User: The target is the Fe-S cluster assembly protein IscX from Planctomycetota.

Target sequence: MGQDETFGWLDVELIGELLAQRHPTIDPLRVRFTQLRGLVEGLAGFVPDPEHPVNEKILETIQANWIEAKSDLRGGDEDDDGEE

Starting antibody Fv, each chain numbered sequentially: VH: EVQLQQSGPELVQPGASVKISCKTSGYTDPPGVTHWVKQSHGKSLEWIGGIGPSSGSTSYKQSFKDKATLTVDKSSSTAYMELNSLTSEDSAVYYCATSDLQYWGQGTLVTVSA VL: DILLTQSPAILSVSPGERVSFSCRASQSIGNVLHWFQQRINGSPRLLIEYTSTLISGIPSRFSGSGSGTDFTLTINSVESEDIADYYCQQAFGNSLTFGSGTKLEIK

Backbone model:
């Protein structure tokens, strides 16, 4: 994260994008929630808010956003030259 | 143990729609995203998309965005996939699976006939 | 999309023989390659993740190796219960792609 700000569990879209950038070799389709929680907690700038604890809906949304951040589903015009 | 029970086989006409259900049970931990996979006869598997059973959050393979719609009924722990504008190319077995791709439903045969 | 080509389409071996399944990727995918088994009328079964990590409960006669573009699944002593179709699946990059499959038959 190139910003001075921190983020927490409710920042589900930002977290998905950061996971795609930071962990390109982890398969988000198969990530387990215990692994996912650890990966999020390891992100620079992440600060949990006790008033907004993680839950199943948050983790599912992060997983879905991570999958989309790695795919061309977001707007359909991400990198077309496909670094494969 | 985790079980995914899918709705039964469908025989449909071209141009119609079909809605397949996938009921999950037996979780000791949250199941994560439910995935949907297509397997045409004698062919390999294709990932269609996934949906969060508690959140309803979705992701789709681009080639299936106009073909498939994923929904959930949170109260019944049932995920659904609707396939629209069916053609013979859509004839296949369709699977649902847990996020770790270890537990799969039994498959639902969809046959599109003239 | 990344294409996975499996060869040959059919392997026919005797019980107890060592057999190897080939999966080739159209570009480098590092080690992000998984292997599935599918018996007739069955659902897919995950065998190996990330090239060589055996899934819990899978017999030790199964192993995986490779990197980059060339990957191999090996059964060191084939048993009759191993009659199935075998698929590789990549999850590098943005898409999930399965290979074309190899059918294992027992002579």
């Amino acid at each position: 994260m190139g910003q001075d700000e921190t983020f927490g569990w409710l920042d589900v879209e930002l977290i998905g994008e950061l996971l795609a950038q930071r962990h390109p070799t982890i398969d988000p389709l198969r990530v387990r929630f215990t692994q996912l929680r650890g990966l999020v907690e390891g992100l620079a700038g992440f600060v949990p808010d006790p008033e907004h604890p993680v839950n199943e809906k948050i983790l599912e949304t992060i997983q879905a956003n991570w999958i989309e951040a790695k795919s061309d589903l977001r707007g359909g015009d991400e990198d077309d030259d496909g670094e494969e | 143990e985790v079980q995914l029970q899918q709705s039964g086989p469908e025989l449909v006409q071209p141009g119609a729609s079909v809605k397949i259900s996938c009921k999950t049970s037996g979780y000791t931990d949250p199941p994560g995203v439910t995935h949907w996979v297509k397997q045409s006869h004698g062919k390999s598997l294709e990932w269609i998309g996934g949906i969060g059973p508690s959140s309803g959050s979705t992701s789709y393979k681009q080639s299936f965005k106009d073909k498939a719609t994923l929904t959930v009924d949170k109260s019944s722990s049932t995920a659904y996939m609707e396939l629209n504008s069916l053609t013979s190319e859509d004839s296949a077995v369709y699977y649902c699976a847990t996020s770790d791709l270890q537990y799969w439903g039994q498959g639902t045969l969809v046959t599109v006939s003239a | 999309d990344i294409l996975l080509t499996q060869s040959p389409a059919i392997l026919s071996v005797s019980p107890g023989e060592r057999v190897s399944f080939s999966c080739r990727a159209s570009q480098s995918i590092g080690n992000v390659l998984h292997w599935f088994q599918q018996r007739i009328n069955g659902s897919p079964r995950l065998l190996i993740e990330y090239t060589s990590t055996l899934i819990s409960g899978i017999p030790s006669r199964f192993s995986g190796s490779g990197s980059g573009t060339d990957f191999t699944l090996t059964i060191n002593s084939v048993e009759s219960e191993d009659i199935a179709d075998y698929y590789c699946q990549q999850a590098f990059g943005n898409s999930l792609t399965f290979g074309s499959g190899t059918k294992l038959e027992i002579k």

Advisor: All structures and binding outcomes here are computed predictions, not measurements.

User: What does heavy S57H + light S28V + light G93R + light N94H do? Heavy S57 hydrogen-bonds to target T61, light N94 and, faintly, G93 touch target K70, and light S28 has no regular partner.

Advisor: Predicted affinity falls sharply, and the variant has no reliable pose. Larger side chains may crowd the interface, but no single replacement can be blamed.

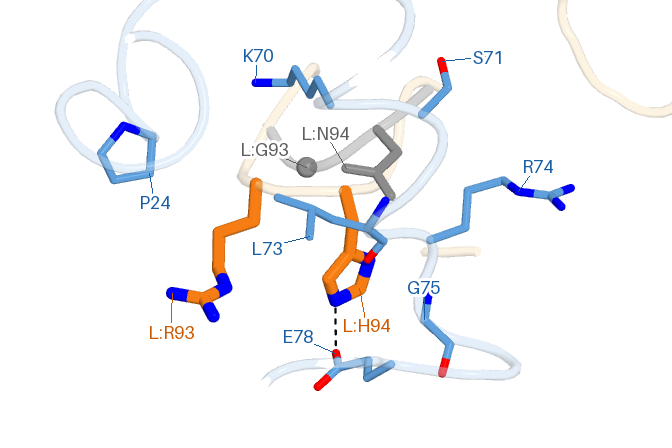
Light N94H + G93R near target K70, S71 and R74, with old side chains gray, new ones orange and target residues blue. Dashes in these pictures mark polar contacts in a single prediction; the description keeps to bonds found in a majority of the models.

User: And light Y50F, where the tyrosine hydrogen-bonds to the backbone of target D27?

Advisor: Predicted binding is greatly reduced, with no dependable placement. Phenylalanine keeps the ring and lacks only the hydroxyl, so that hydrogen bond probably anchors the light chain to the target loop.

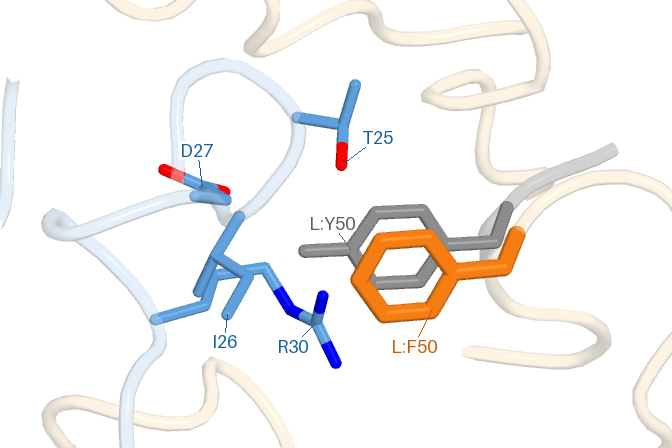
Light Y50F with target T25, I26, D27 and R30.

User: What about heavy S57R, at the serine that bonds to and rests against target T61?

Advisor: It ranks worse, and its pose is uncertain. A long, charged side chain may fit poorly against this helix.

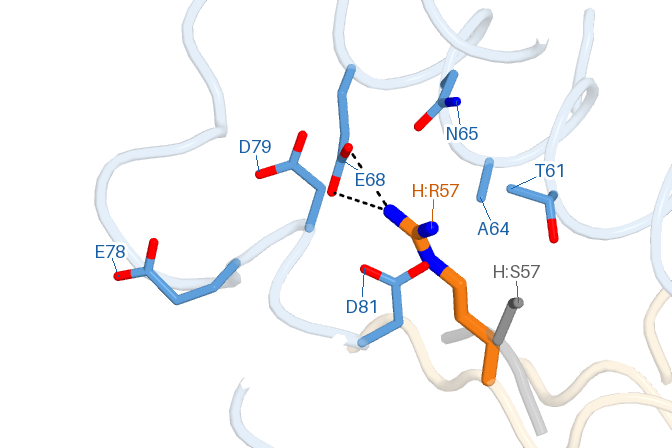
Heavy S57R with target T61, A64, N65 and E68.

User: How does heavy S55L + S57V fare? Besides the S57 bond to target T61, heavy S55 touches target K57 and hydrogen-bonds to E60.

Advisor: Predicted affinity rises, and this becomes the baseline. The pose shifts: heavy L55 lies against target K57 and E60, and heavy V57 against E60 and A64. The backbone of heavy 55 to 57 now hydrogen-bonds to target E60, although heavy S54 loses a bond to it. Nonpolar side chains plausibly cover the helix while the backbone satisfies the carboxylate. The credit belongs to the pair.

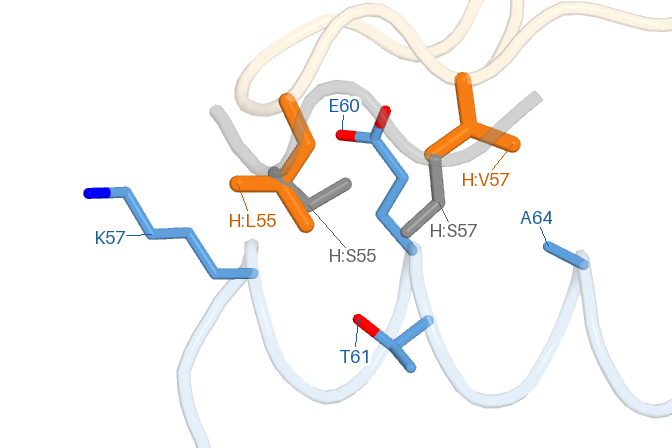
Heavy S55L + S57V with target K57, E60, T61 and A64.

User: What of heavy G52Y + heavy P53R + heavy D100S + light Q89V? Heavy G52 grazes target E60, heavy P53 sits against target F33, heavy D100 salt-bridges target R32, and light Q89 grazes target R30.

Advisor: This ranks far below the baseline, without a trustworthy pose. Added bulk in CDR-H2 or the missing salt bridge could be responsible.

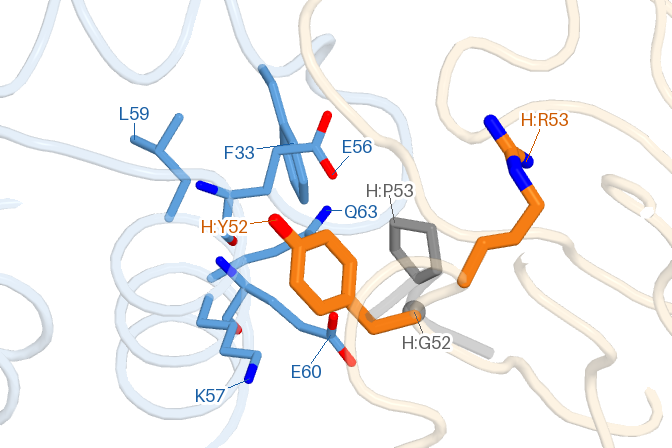
Heavy G52Y + P53R laid onto the earlier pose, near target F33, E56 and E60.

User: And heavy P30H + heavy G32Y + heavy D100S + light E49W? Heavy P30 contacts target F33 and E56, and heavy G32 brushes F33. Heavy D100 and light E49 pair with target R32 and R30, respectively.

Advisor: Predicted affinity falls steeply, and no clear pose emerges. The variant removes acidic partners of the target's arginines while adding large rings, and either could be costly.

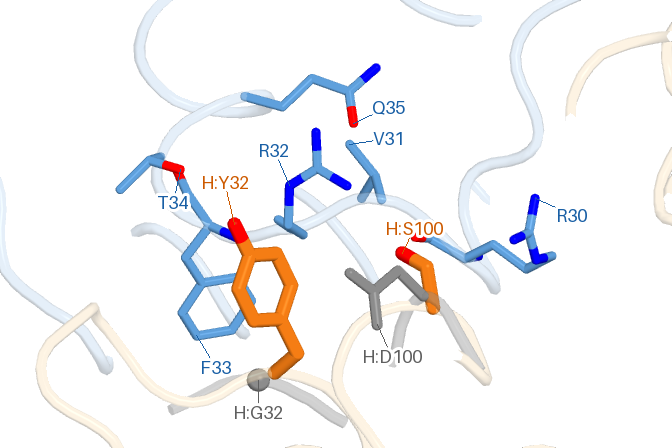
Heavy D100S + G32Y laid onto the earlier pose, near target R30, R32 and F33.

User: What does light S95T do? The serine just skims target L29 and E78.

Advisor: Predicted binding is essentially unchanged, so the baseline stays. Threonine still only skims L29, and its extra methyl apparently finds little to grip.

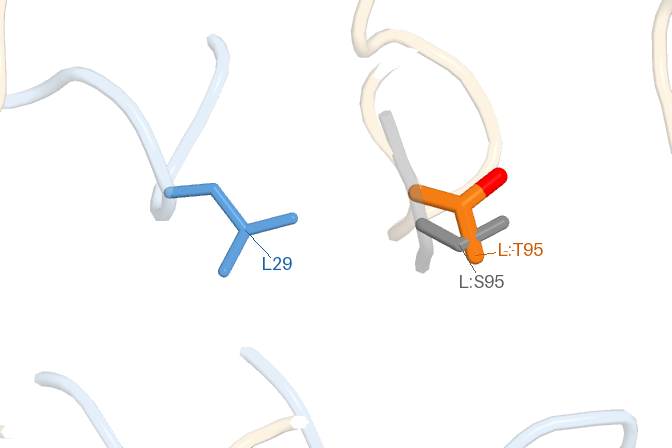
Light S95T with target L29.

User: How about heavy P53R + light A91R, whose original residues rest on target F33 and D27, respectively?

Advisor: The pair is expected to hurt badly, and the binder cannot be placed reliably. Arginine might seem a match for target D27, but target R30 is also nearby, and either site may lack room for it.

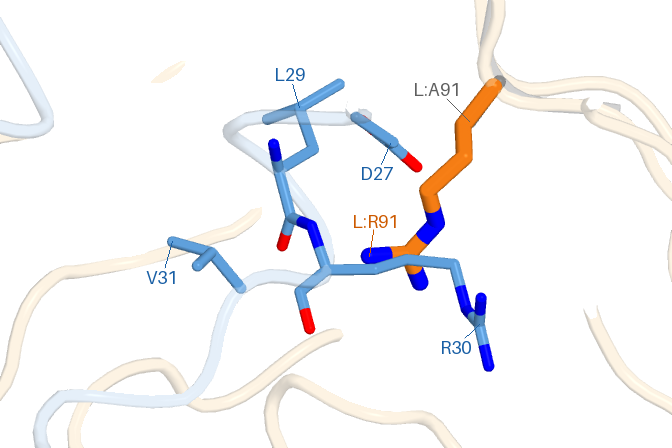
Light A91R laid onto the earlier pose, near target D27, L29 and R30.

User: And heavy L55F + light E49K + light F92T + light N94D? Heavy L55 covers target K57 and E60, and light E49 pairs with target R30. Light F92 contacts target K70 and R74, while light N94 touches target S71 and E78.

Advisor: Predicted affinity is much lower, and the pose is unresolved. Charge repulsion is one possible cause, since light K49 would face target R30 and light D94 would approach target E78.

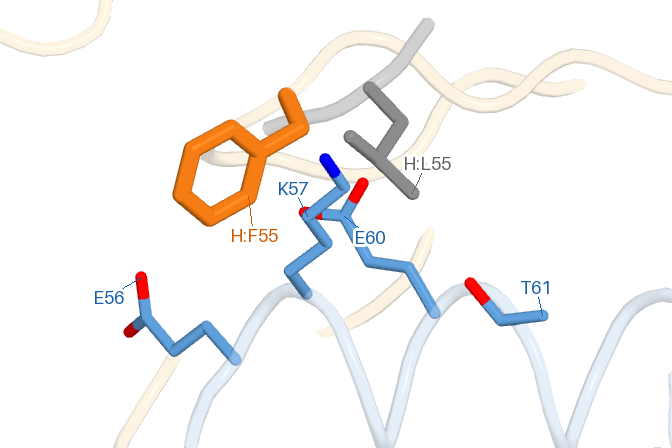
Heavy L55F with target E56, K57, E60 and T61.

User: What happens with heavy V57K + light V32Y + light Q89Y + light S95F? Heavy V57 meets target E60 and A64, and light V32 meets target T25. Light Q89 brushes target R30, and light S95 brushes target L29 and E78.

Advisor: The variant ranks worse. Heavy K57 keeps its backbone bond to target E60, light Y32 and Y89 add hydrogen bonds to target T25 and R30, and light F95 stays peripheral. Heavy L101 loses target R30, but the contacts do not clearly explain the decline.

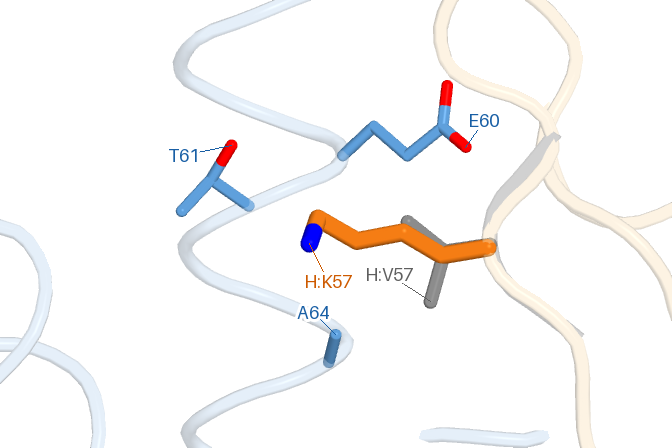
Heavy V57K with target E60, T61 and A64.

User: What about heavy S59N + L101K? Heavy S59 is at the fringe of target L29 and I67, and heavy L101 leans on target R30.

Advisor: Predicted binding is reduced. Heavy N59 sits more firmly against target L29 and I67, but heavy K101 has no lasting contact, and light H34 loses its hydrogen bond to target R30. Putting lysine beside that arginine may outweigh any gain.

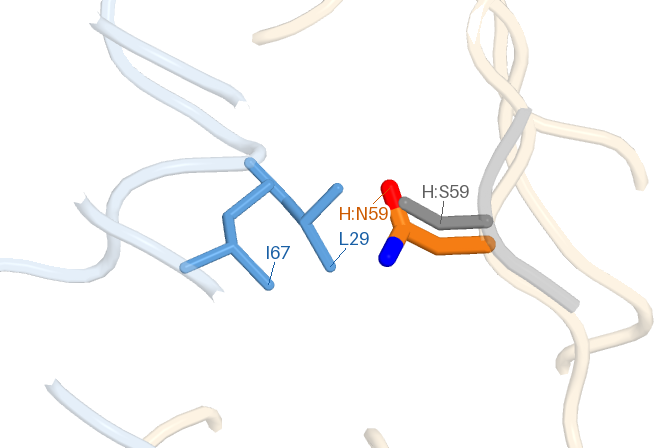
Heavy S59N with target L29 and I67.

User: And light N31D, where the asparagine hardly reaches target T25?

Advisor: Predicted affinity stays about level. The aspartate finds no consistent partner, suggesting that this edge position contributes little.

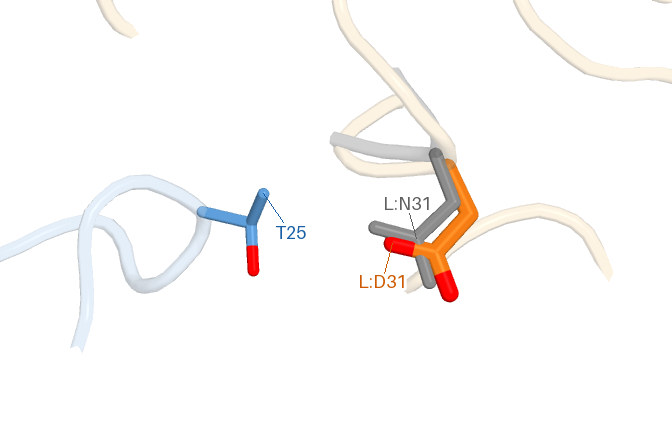
Light N31D with target T25.

User: How does heavy P30A + light F92Y compare? Heavy P30 touches target F33 and E56. Light F92 lies against target R74, its backbone bonding to K70 and R74.

Advisor: It ranks about the same and is not carried forward. Heavy A30 retains only target F33, while light Y92 keeps the R74 packing and the K70 bond. Those lost contacts seem dispensable, unless the replacements offset each other.

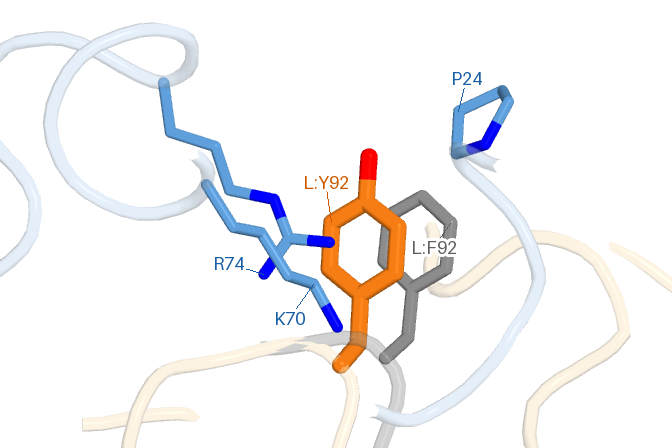
Light F92Y with target P24, K70 and R74.

User: What does heavy P31S do? The proline sits against target E56.

Advisor: Predicted binding is improved, making this the baseline. Heavy S31 forms a backbone-to-backbone hydrogen bond with target F33, and heavy P53 and S54 now pack against target E56. Proline lacks a backbone NH and constrains the loop, so serine probably helps by supplying that donor or relaxing the geometry.

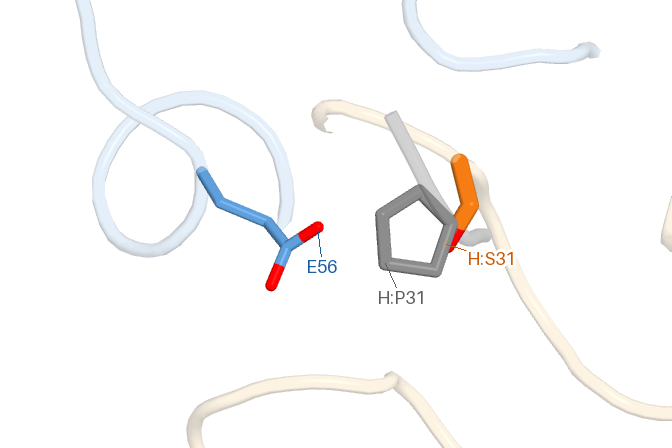
Heavy P31S with target E56.

User: And heavy G32Y alone, at the glycine that brushes target F33?

Advisor: Predicted affinity falls a long way. The tyrosine makes no stable target contact, so the loop probably needs glycine's small size or backbone freedom. This replacement could also account for the earlier loss in the variant containing it.

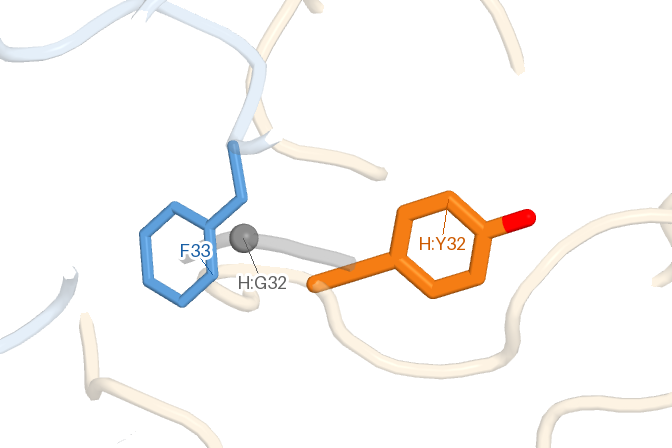
Heavy G32Y with target F33.

User: What about heavy P30R + light N31S + light A91V + light G93Q? Heavy P30 touches target F33 and E56, and light A91 touches target D27. Light N31 only grazes target T25, as light G93 does target K70 and R74.

Advisor: Predicted affinity is higher, and all of these enter the baseline. Light V91 reaches both target D27 and R30, and heavy R30 packs against target R32 despite their like charges. Light S31 and Q93 have no regular partners. Elsewhere, heavy S31 gains a hydrogen bond to target E56, and light H34 one to target D27. Valine may fill its space better, though no variant isolates it.

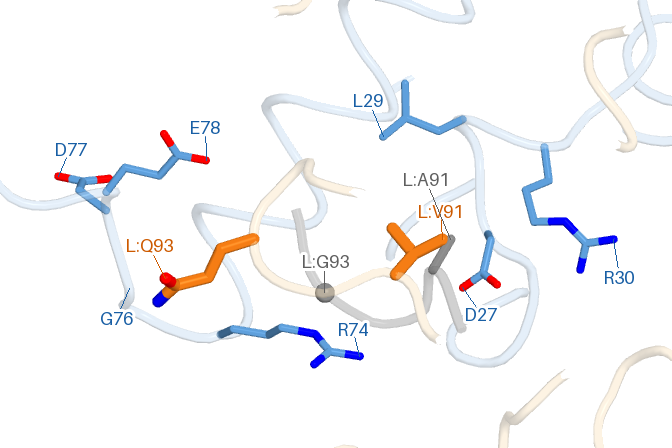
Light A91V + G93Q with target D27, L29, R30 and R74.

User: And heavy L55A + heavy S59E + light F92Y + light L96E? Heavy L55 covers target K57 and E60, and light L96 contacts target L29. Heavy S59 and light F92 just reach target L29 and R74, respectively.

Advisor: Predicted binding is roughly unchanged, so the baseline holds. Heavy A55 loses its packing but keeps the backbone bond to target E60. Heavy E59 now lies against target L29 and light Y92 against target R74, while light E96 comes near the like-charged target D27. Gains and losses may cancel.

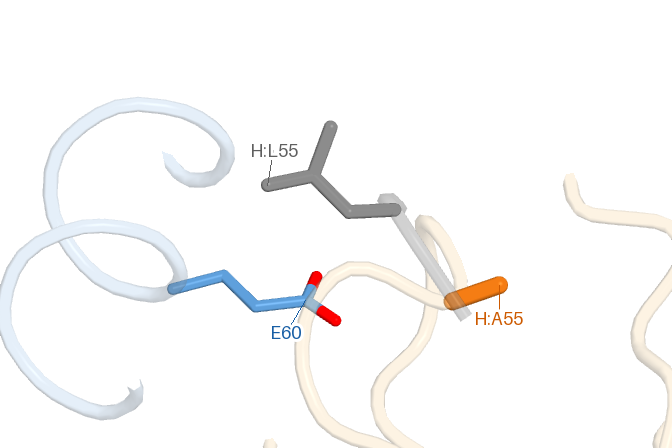
Heavy L55A beside target E60, with the old binder laid onto the new pose.

User: Which design is best overall?

Advisor: The one carrying heavy P30R + P31S + S55L + S57V and light N31S + A91V + G93Q. It ranks far better than the start, with a confidently predicted interface.

Its sequence: VH: EVQLQQSGPELVQPGASVKISCKTSGYTDRSGVTHWVKQSHGKSLEWIGGIGPSLGVTSYKQSFKDKATLTVDKSSSTAYMELNSLTSEDSAVYYCATSDLQYWGQGTLVTVSA VL: DILLTQSPAILSVSPGERVSFSCRASQSIGSVLHWFQQRINGSPRLLIEYTSTLISGIPSRFSGSGSGTDFTLTINSVESEDIADYYCQQVFQNSLTFGSGTKLEIK

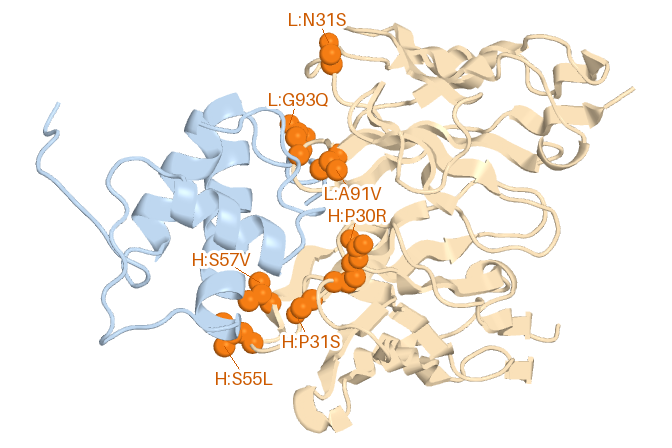
The final complex, target pale blue and binder pale orange, with side chains that differ from the start as orange spheres.

User: What does this target want from a binder?

Advisor: Around the target loop from T25 to R32, the predictions favor precise polar partners. The clearest is the light Y50 hydroxyl, bonded to the target D27 backbone. Acidic light E49 and heavy D100 pair with target R30 and R32, although they were only replaced in combinations. Light H34 and heavy H35 add hydrogen bonds, while light V91 and heavy L101 provide nonpolar packing against target R30.

Near target F33 and E56, they favor serine over proline at heavy 31 and glycine at heavy 32. Target E60 is held by the backbone of heavy 54 to 57, with leucine at 55 and valine at 57 favored together, though the leucine may be dispensable.

The predictions disfavor removing the light Y50 hydroxyl, tyrosine at heavy 32 and arginine at heavy 57. Less certainly, they argue against arginine at heavy 53 or light 91, and against lysine facing target R30. Small changes at light 31 and 95 make little predicted difference.